The target was an endonuclease from Alphaproteobacteria, or possibly one domain of it. Its site combined an exposed beta strand, a patch of aromatic and other hydrophobic side chains, and a stretch rich in lysine and arginine.

The target sequence: MFFFVGRYFTYMLASACNGTLYVGVTNDLERRVWEHRNGYIKGFTSRYGVCRLVWFEVHDDISETILREKRIKRWRRDWKKALIEEDNPHWADLYPDLVPGESAAPERLSARRPSQG

The starting design, a 65-residue minibinder: MIIEIIKDGIQVEVDIDDDGIYNFDLPFSPLQSGSFDFPWDESLSSKENFEEQLKIVIEFAKAYQ

Co-folded model of the target and the binder:
Amino acid sequence: MFFFVGRYFTYMLASACNGTLYVGVTNDLERRVWEHRNGYIKGFTSRYGVCRLVWFEVHDDISETILREKRIKRWRRDWKKALIEEDNPHWADLYPDLVPGESAAPERLSARRPSQG
Amino acid sequence: MIIEIIKDGIQVEVDIDDDGIYNFDLPFSPLQSGSFDFPWDESLSSKENFEEQLKIVIEFAKAYQ
Repeated sequence: MFFFVGRYFTYMLASACNGTLYVGVTNDLERRVWEHRNGYIKGFTSRYGVCRLVWFEVHDDISETILREKRIKRWRRDWKKALIEEDNPHWADLYPDLVPGESAAPERLSARRPSQG
Repeated sequence: MIIEIIKDGIQVEVDIDDDGIYNFDLPFSPLQSGSFDFPWDESLSSKENFEEQLKIVIEFAKAYQ
């Protein structure tokens, strides 16, 4: 197996429905959201709670990903809300959808799902 | 309008949108940059909203490093 697919993500975190919004870019969405929730920014999360993954988009190309984030971060807040609510009208936390099975530990994230090809 | 603020050695770009909402941009690197926007707190003045929001952004930047 020697077929690799790079993935990049533009994403939004929220503190609550209609709360504080964070727009970011990453090449490892599950790890990045975990870091916001528990990891190396622990003191920040417990104080301000901007950790619910409410929206994301997958790209094959890093330049597209960065351009998308640059556009979204300058949008009016109402436009960001509309984008979230298009597919996630109740601002549900999407993080569980990224983690296969329950109780998955963060250290099991890397090459566990290589492309079959 | 975009202005640049340096606080505690951290560079933050602030943009004010058409609704008067502050957007705080932390341009660390291509895959580590991100931005915040906050709901307006009607119980606070404009100055108080800005100062509280900037405080939170700076705390994030310090923890993110």

All structures and outcomes here were computed by a predictive model, not measured in a lab.

At the start, binder S35 and D37 paired their backbones with target V23 and L21, joining the molecules strand to strand. Binder F36, I56, F60 and A63 covered the hydrophobic patch around target Y22, I41, F44 and Y48, while binder D19, D25, D37 and E59 formed salt bridges. Each round modified the best design so far, called the template.

Round 1 changed D to T at position 37 and Y to R at position 64, and scored above the start. T37 kept the backbone pairing with target L21 but traded salt bridges to R77 and K80 for hydrogen bonds and close contact with R77. Threonine favors strands, which may have helped. R64 lay against target Y40, giving up the tyrosine's contacts with R32 and I41. Neither substitution could be credited alone, and both entered the template.

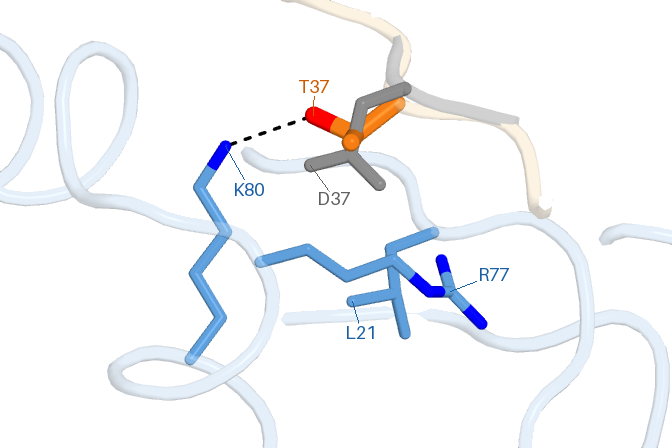
D to T at position 37 near target L21, R77 and K80, with the old side chain gray, the new one orange and target residues blue. Each close-up shows one of several predicted models, with close polar atoms joined by dashes; the description keeps to bonds found in a majority of the models.

Round 2 tried D to Q at position 17 and L to M at position 31, and the predicted effect was about neutral. Q17 added hydrogen bonds to the backbone of target R74 and W75, and the loop residue M31 extended its reach to V25 and N27. Binder F60 lost touch with target I41, perhaps offsetting those gains. The template stayed as it was.

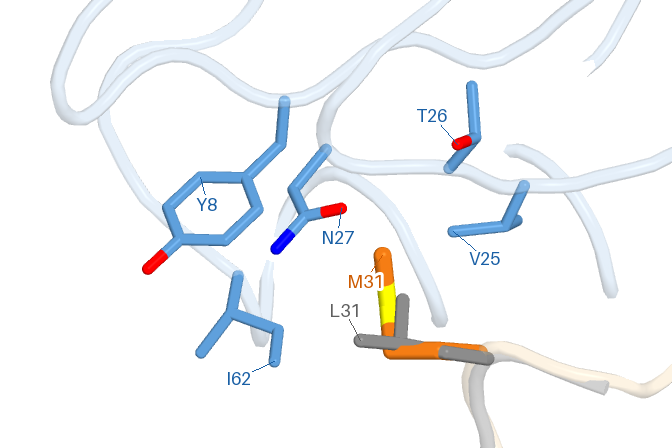
L to M at position 31, with target V25, T26, N27 and I62.

Round 3 combined D to T at position 17, F to Y at 24, G to D at 34 and F to Y at 60. The modelled interface improved. Where glycine had only grazed the target, D34 leaned against and hydrogen-bonded to Y22. T17 newly met target R76, binder D18 formed a salt bridge to the same arginine, and binder I2 reached R74. Y24 made no lasting contact, and Y60 kept target I41 and F44 but lost Y22 and H36. The gains plausibly outweighed the losses, and all four substitutions were carried forward.

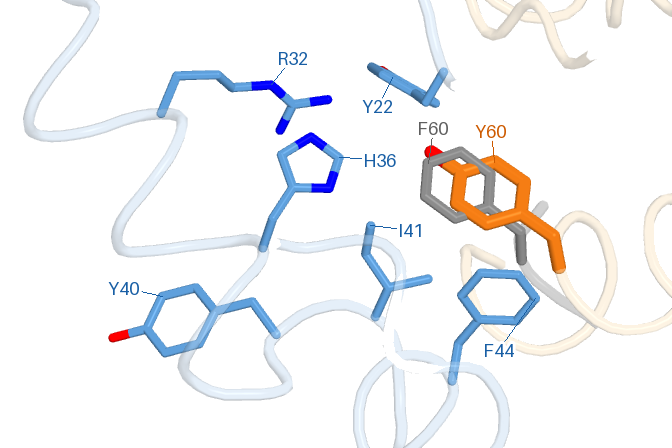
F to Y at position 60, with target Y22, H36, I41 and F44.

Round 4 brought T to V at position 17, I to P at 21, D to E at 25 and D to Q at 34. It scored far below the template, and the model could not place the binder reliably. The substitutions altered the partners of target R76, K73 and Y22. Proline, which lacks a backbone NH, may also have disrupted the binder's strand.

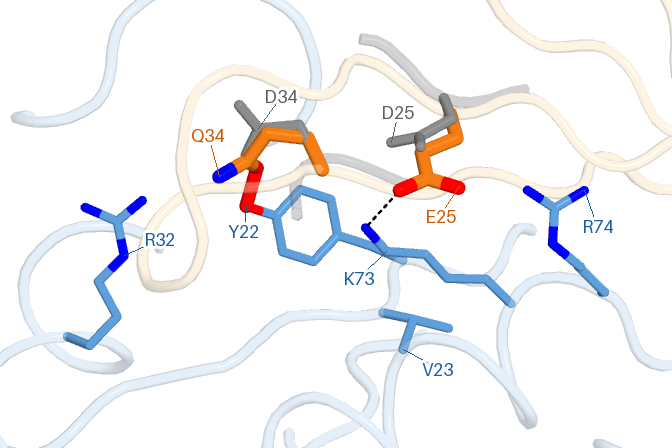
D to Q at position 34 and D to E at 25, with target Y22, V23 and K73.

In round 5, the substitutions were I to T at position 2, D to Y at 18, S to V at 33 and F to L at 36. The modelled interface deteriorated sharply, leaving no trustworthy arrangement. Likely costs included D18's salt bridge to target R76 and the F36 ring that had rested against Y22 and F44.

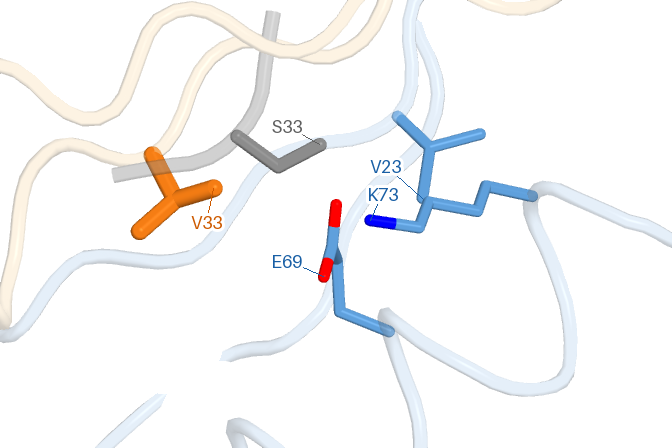
S to V at position 33, with target V23, E69 and K73.

Round 6 changed D to N at position 34, P to A at 39 and E to R at 59, with a strongly negative predicted effect. Binder E59 had paired with target R47 and hydrogen-bonded to Y48, so arginine there probably brought repulsion. The loop residue P39 had nestled against target G19, T20 and R77. Without a dependable modelled complex, these possible causes could not be separated.

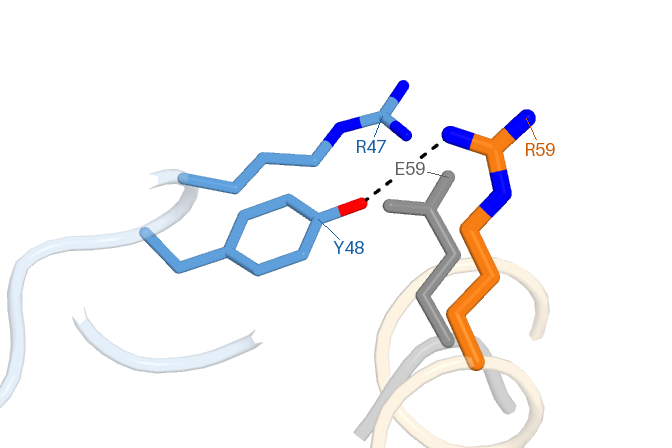
E to R at position 59, with target R47 and Y48.

Round 7 introduced T to E at position 17, D to W at 25, T to F at 37 and Q to A at 65. The modelled interaction became much weaker and its geometry uncertain. Tryptophan could not reproduce D25's salt bridge to target K73, and phenylalanine may have crowded the strand pairing beside L21.

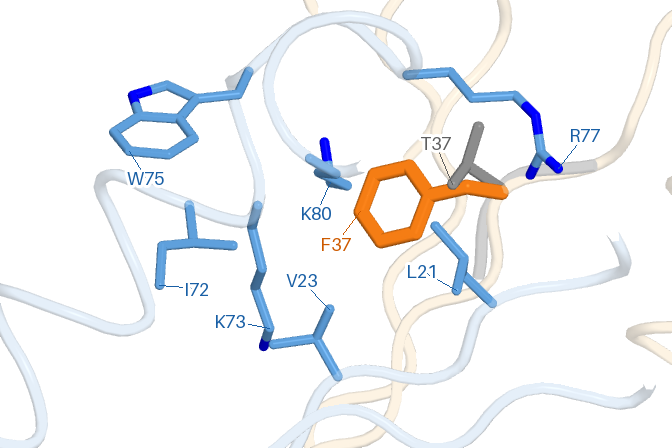
T to F at position 37, with target L21, R77 and K80.

Round 8 made D to S at position 18, I to Q at 56, Y to A at 60 and A to V at 63. The variant scored far lower and had no reliable placement. Binder positions 56, 60 and 63 formed the helix face covering target I41, F44 and Y48. Adding polarity and removing a ring probably spoiled that cover, and the acid facing target R76 went too.

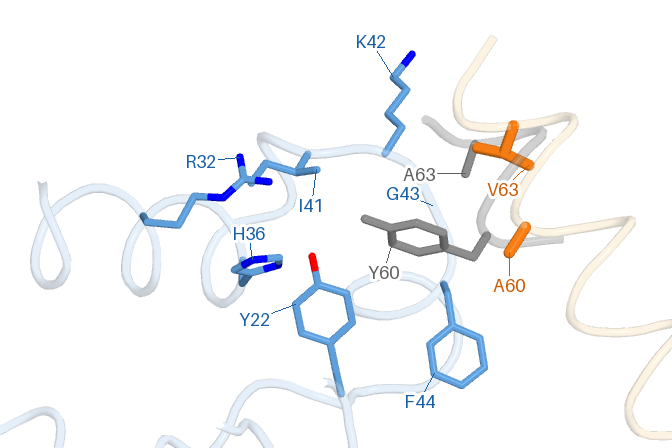
Y to A at position 60 and A to V at 63, with target I41 and F44.

Round 9 tested Q to G at position 32, D to G at 34, T to D at 37 and R to Q at 64. The modelled interaction got weaker. D37 regained its salt bridges to target R77 and K80, and Q64 touched I41. However, both glycines only skimmed the target, position 34 lost its hydrogen bond to Y22, and binder T17 and D18 let go of R76. The recovered salt bridges apparently did not compensate, so the template was kept.

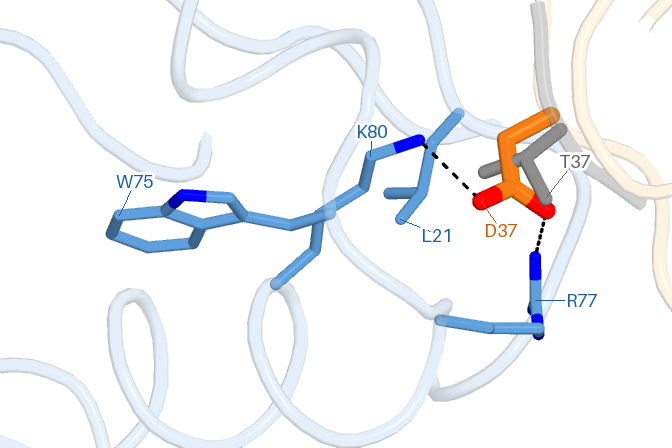
T to D at position 37, with target L21, R77 and K80.

Round 10 changed F to I at position 36, I to F at 56 and Y to N at 60. The predicted effect was strongly negative, with no credible complex. All three original residues had touched target F44, and a new ring at 56 evidently could not stand in for those removed around it.

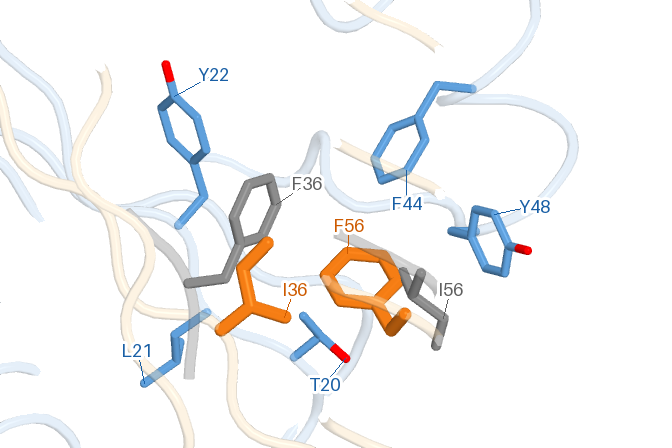
F to I at position 36 and I to F at 56, superimposed on the template's pose, with target Y22, F44 and Y48.

Round 11 made I to Q at position 21, S to K at 43 and Y to F at 60, and the modelled interaction got stronger. The contacts did not explain why. Q21 still only brushed target R77, K43 had no steady partner, and F60 met I41 and F44 just as tyrosine had. This variant became the template.

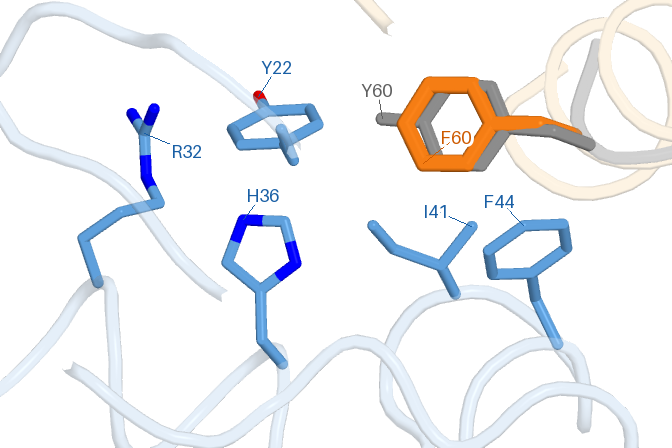
Y to F at position 60, with target Y22, I41 and F44.

Round 12 combined V to L at position 14, D to Y at 25, D to E at 34 and P to D at 39. The modelled interface deteriorated badly, and the binder's position became uncertain. Removing both the acid paired with target K73 and the proline against G19 and T20 offered a plausible explanation.

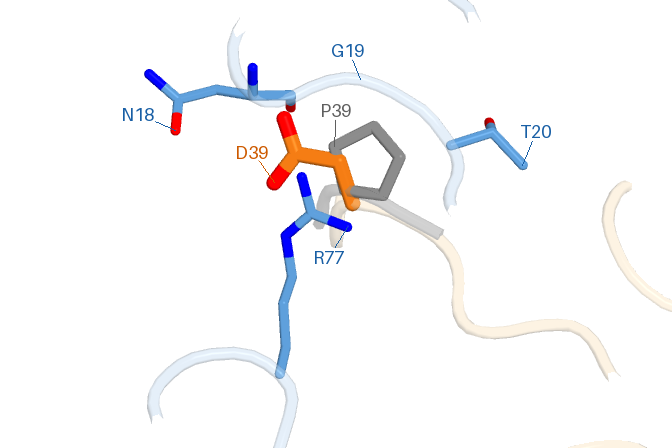
P to D at position 39, with target G19, T20 and R77.

Round 13 paired S to L at position 33 with T to D at 37, and scored far below the template, without a reliable complex. In this template, S33 hydrogen-bonded to target E69, which a leucine side chain could not do. Since D37 had allowed the strand pairing in earlier designs, leucine was the likelier cause, though it was not tested alone.

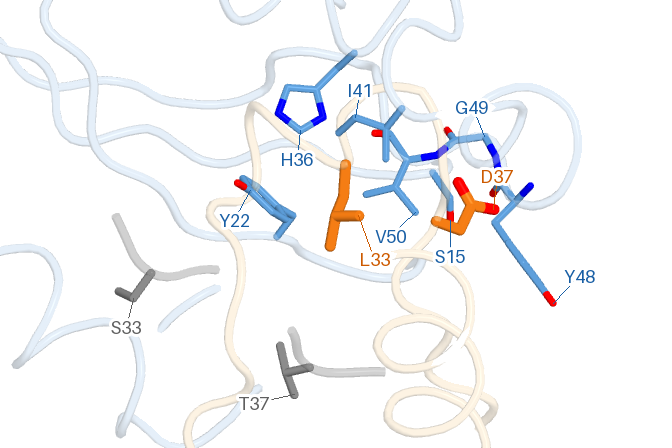
T to D at position 37 and S to L at 33, overlaid on the template's pose, with target Y22, H36 and I41.

Round 14 changed S to K at position 33 and P to D at 39. The modelled interaction was far weaker, and no arrangement was convincing. Lysine might have complemented target E69, but it was much longer than serine and risked repulsion from K73. Losing the proline could equally have been responsible.

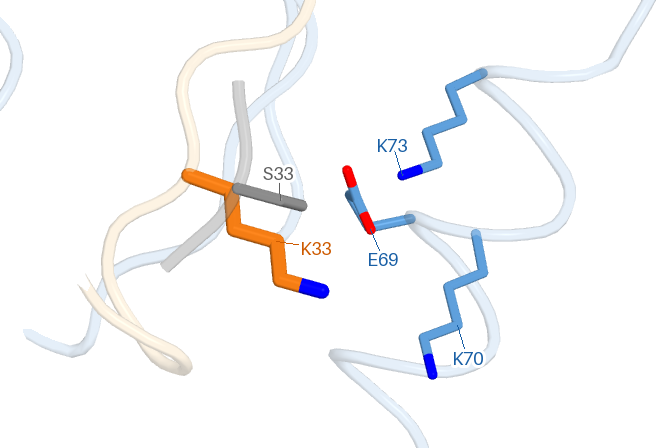
S to K at position 33, with target E69, K70 and K73.

Round 15 tried N to Y at position 23, F to Q at 38 and P to S at 39, and the predicted effect was heavily negative. The binder could not be positioned with confidence. N23's compact amide had hydrogen-bonded to target K80 and the backbone of K73, R74 and W75, a network tyrosine was unlikely to preserve. The other substitutions replaced the nonpolar cover over target T20.

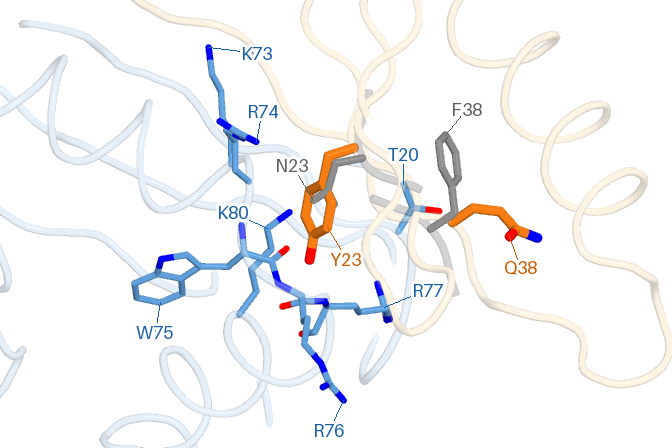
N to Y at position 23 and F to Q at 38, set on the template's pose, with target T20, K73, W75 and K80.

With F to A at position 36 and A to E at 63, round 16 scored far lower and yielded no dependable structure. The first probably left a gap beside target Y22 and F44, while the second put a charge next to the hydrophobic I41.

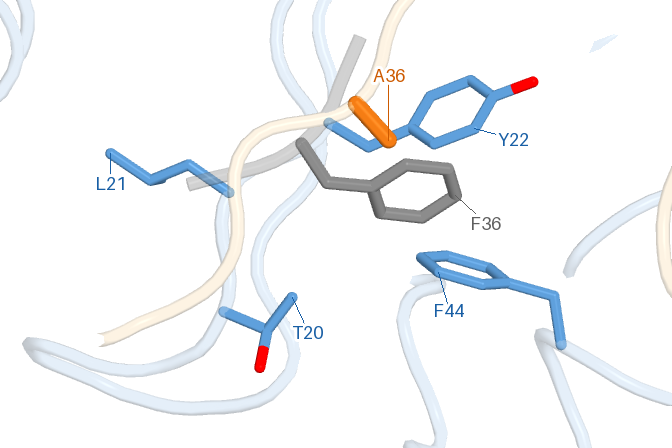
F to A at position 36, with target Y22 and F44.

Round 17 brought I to A at position 2, D to R at 25 and F to Y at 38. The modelled interface deteriorated severely, leaving the binding mode unresolved. Reversing the charge opposite target K73 probably replaced attraction with repulsion, and alanine offered less surface to R74.

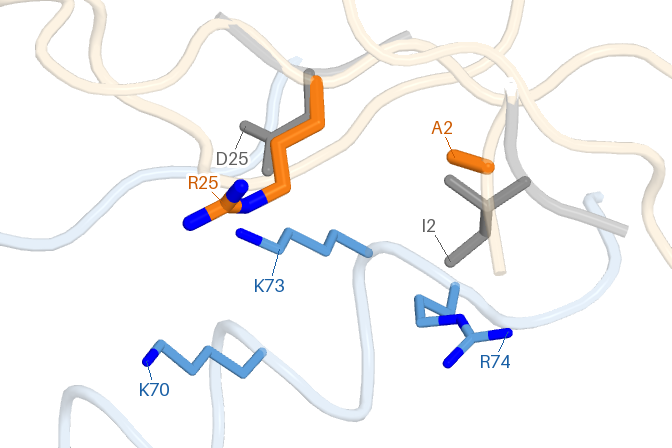
D to R at position 25 and I to A at 2, aligned to the template's pose, with target K70, K73 and R74.

Round 18 made F to Y at position 38, P to L at 39, E to K at 59 and F to Y at 60. The modelled interaction weakened greatly, with no secure placement. Y60 had been tolerated before, so suspicion fell on the altered loop and on the positive charge facing target R47.

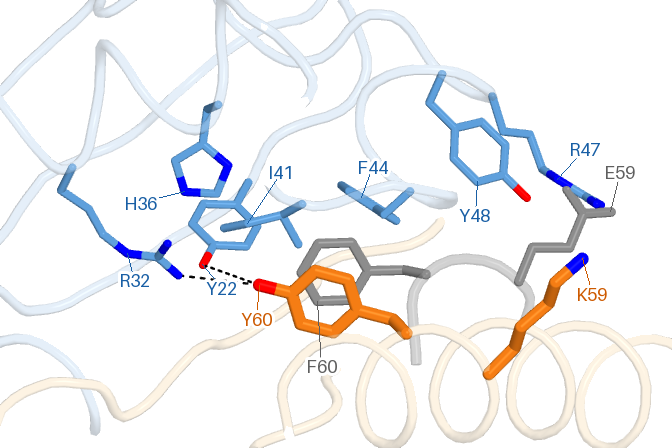
F to Y at position 60 and E to K at 59, with target I41, F44, R47 and Y48.

Round 19 changed T to R at position 17 and P to E at 39, and scored far below the template, again without a reliable complex. Arginine placed a like charge near target R76. Glutamate might have attracted target R77, but lacked the rigid ring that had fitted against G19 and T20.

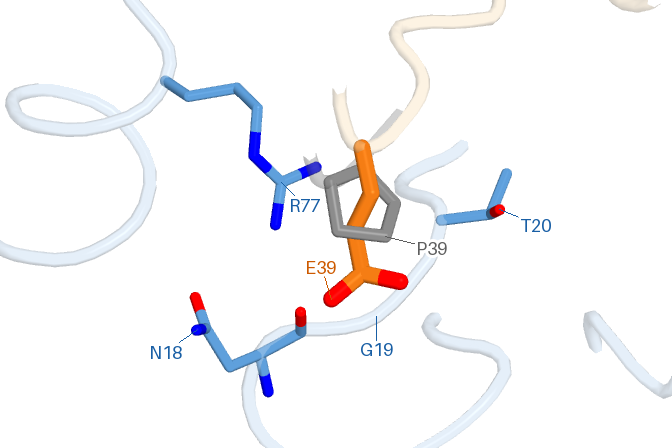
P to E at position 39, with target G19, T20 and R77.

The best design overall came from round 11. It scored far above the start and had a confidently predicted interface. Relative to the start, it carried T17, Q21, Y24, D34, T37, K43 and R64.

Its sequence: MIIEIIKDGIQVEVDITDDGQYNYDLPFSPLQSDSFTFPWDEKLSSKENFEEQLKIVIEFAKARQ

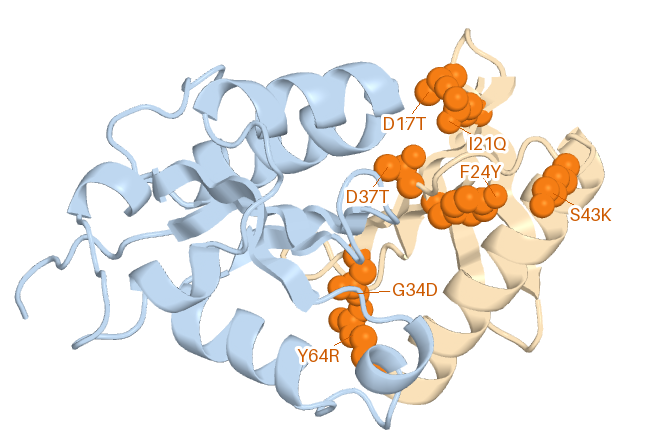
The final complex, with the target pale blue, the binder pale orange and side chains that differ from the start as orange spheres.

The predictions favored a binder that paired positions 35 and 37 with the backbone of target V23 and L21, with threonine at 37 and D34 alongside to hydrogen-bond to Y22. For the hydrophobic patch, they favored F36, I56, an aromatic ring at 60 and a small A63. Around it, they favored acids at binder positions 18 and 19 for target R76, at 15 for R74, at 25 for K73 and at 59 for R47. Compact polar residues suited positions 17, 23 and 33, while F38 and P39 covered target T20.

The changes to avoid were positive charges facing the target's basic residues, bulk at 33, loss of the rings at 36 or 60, and replacement of P39. Every substitution came with others, so these remained inferences from groups of changes, best supported where a pattern recurred, as at positions 25, 36 and 39.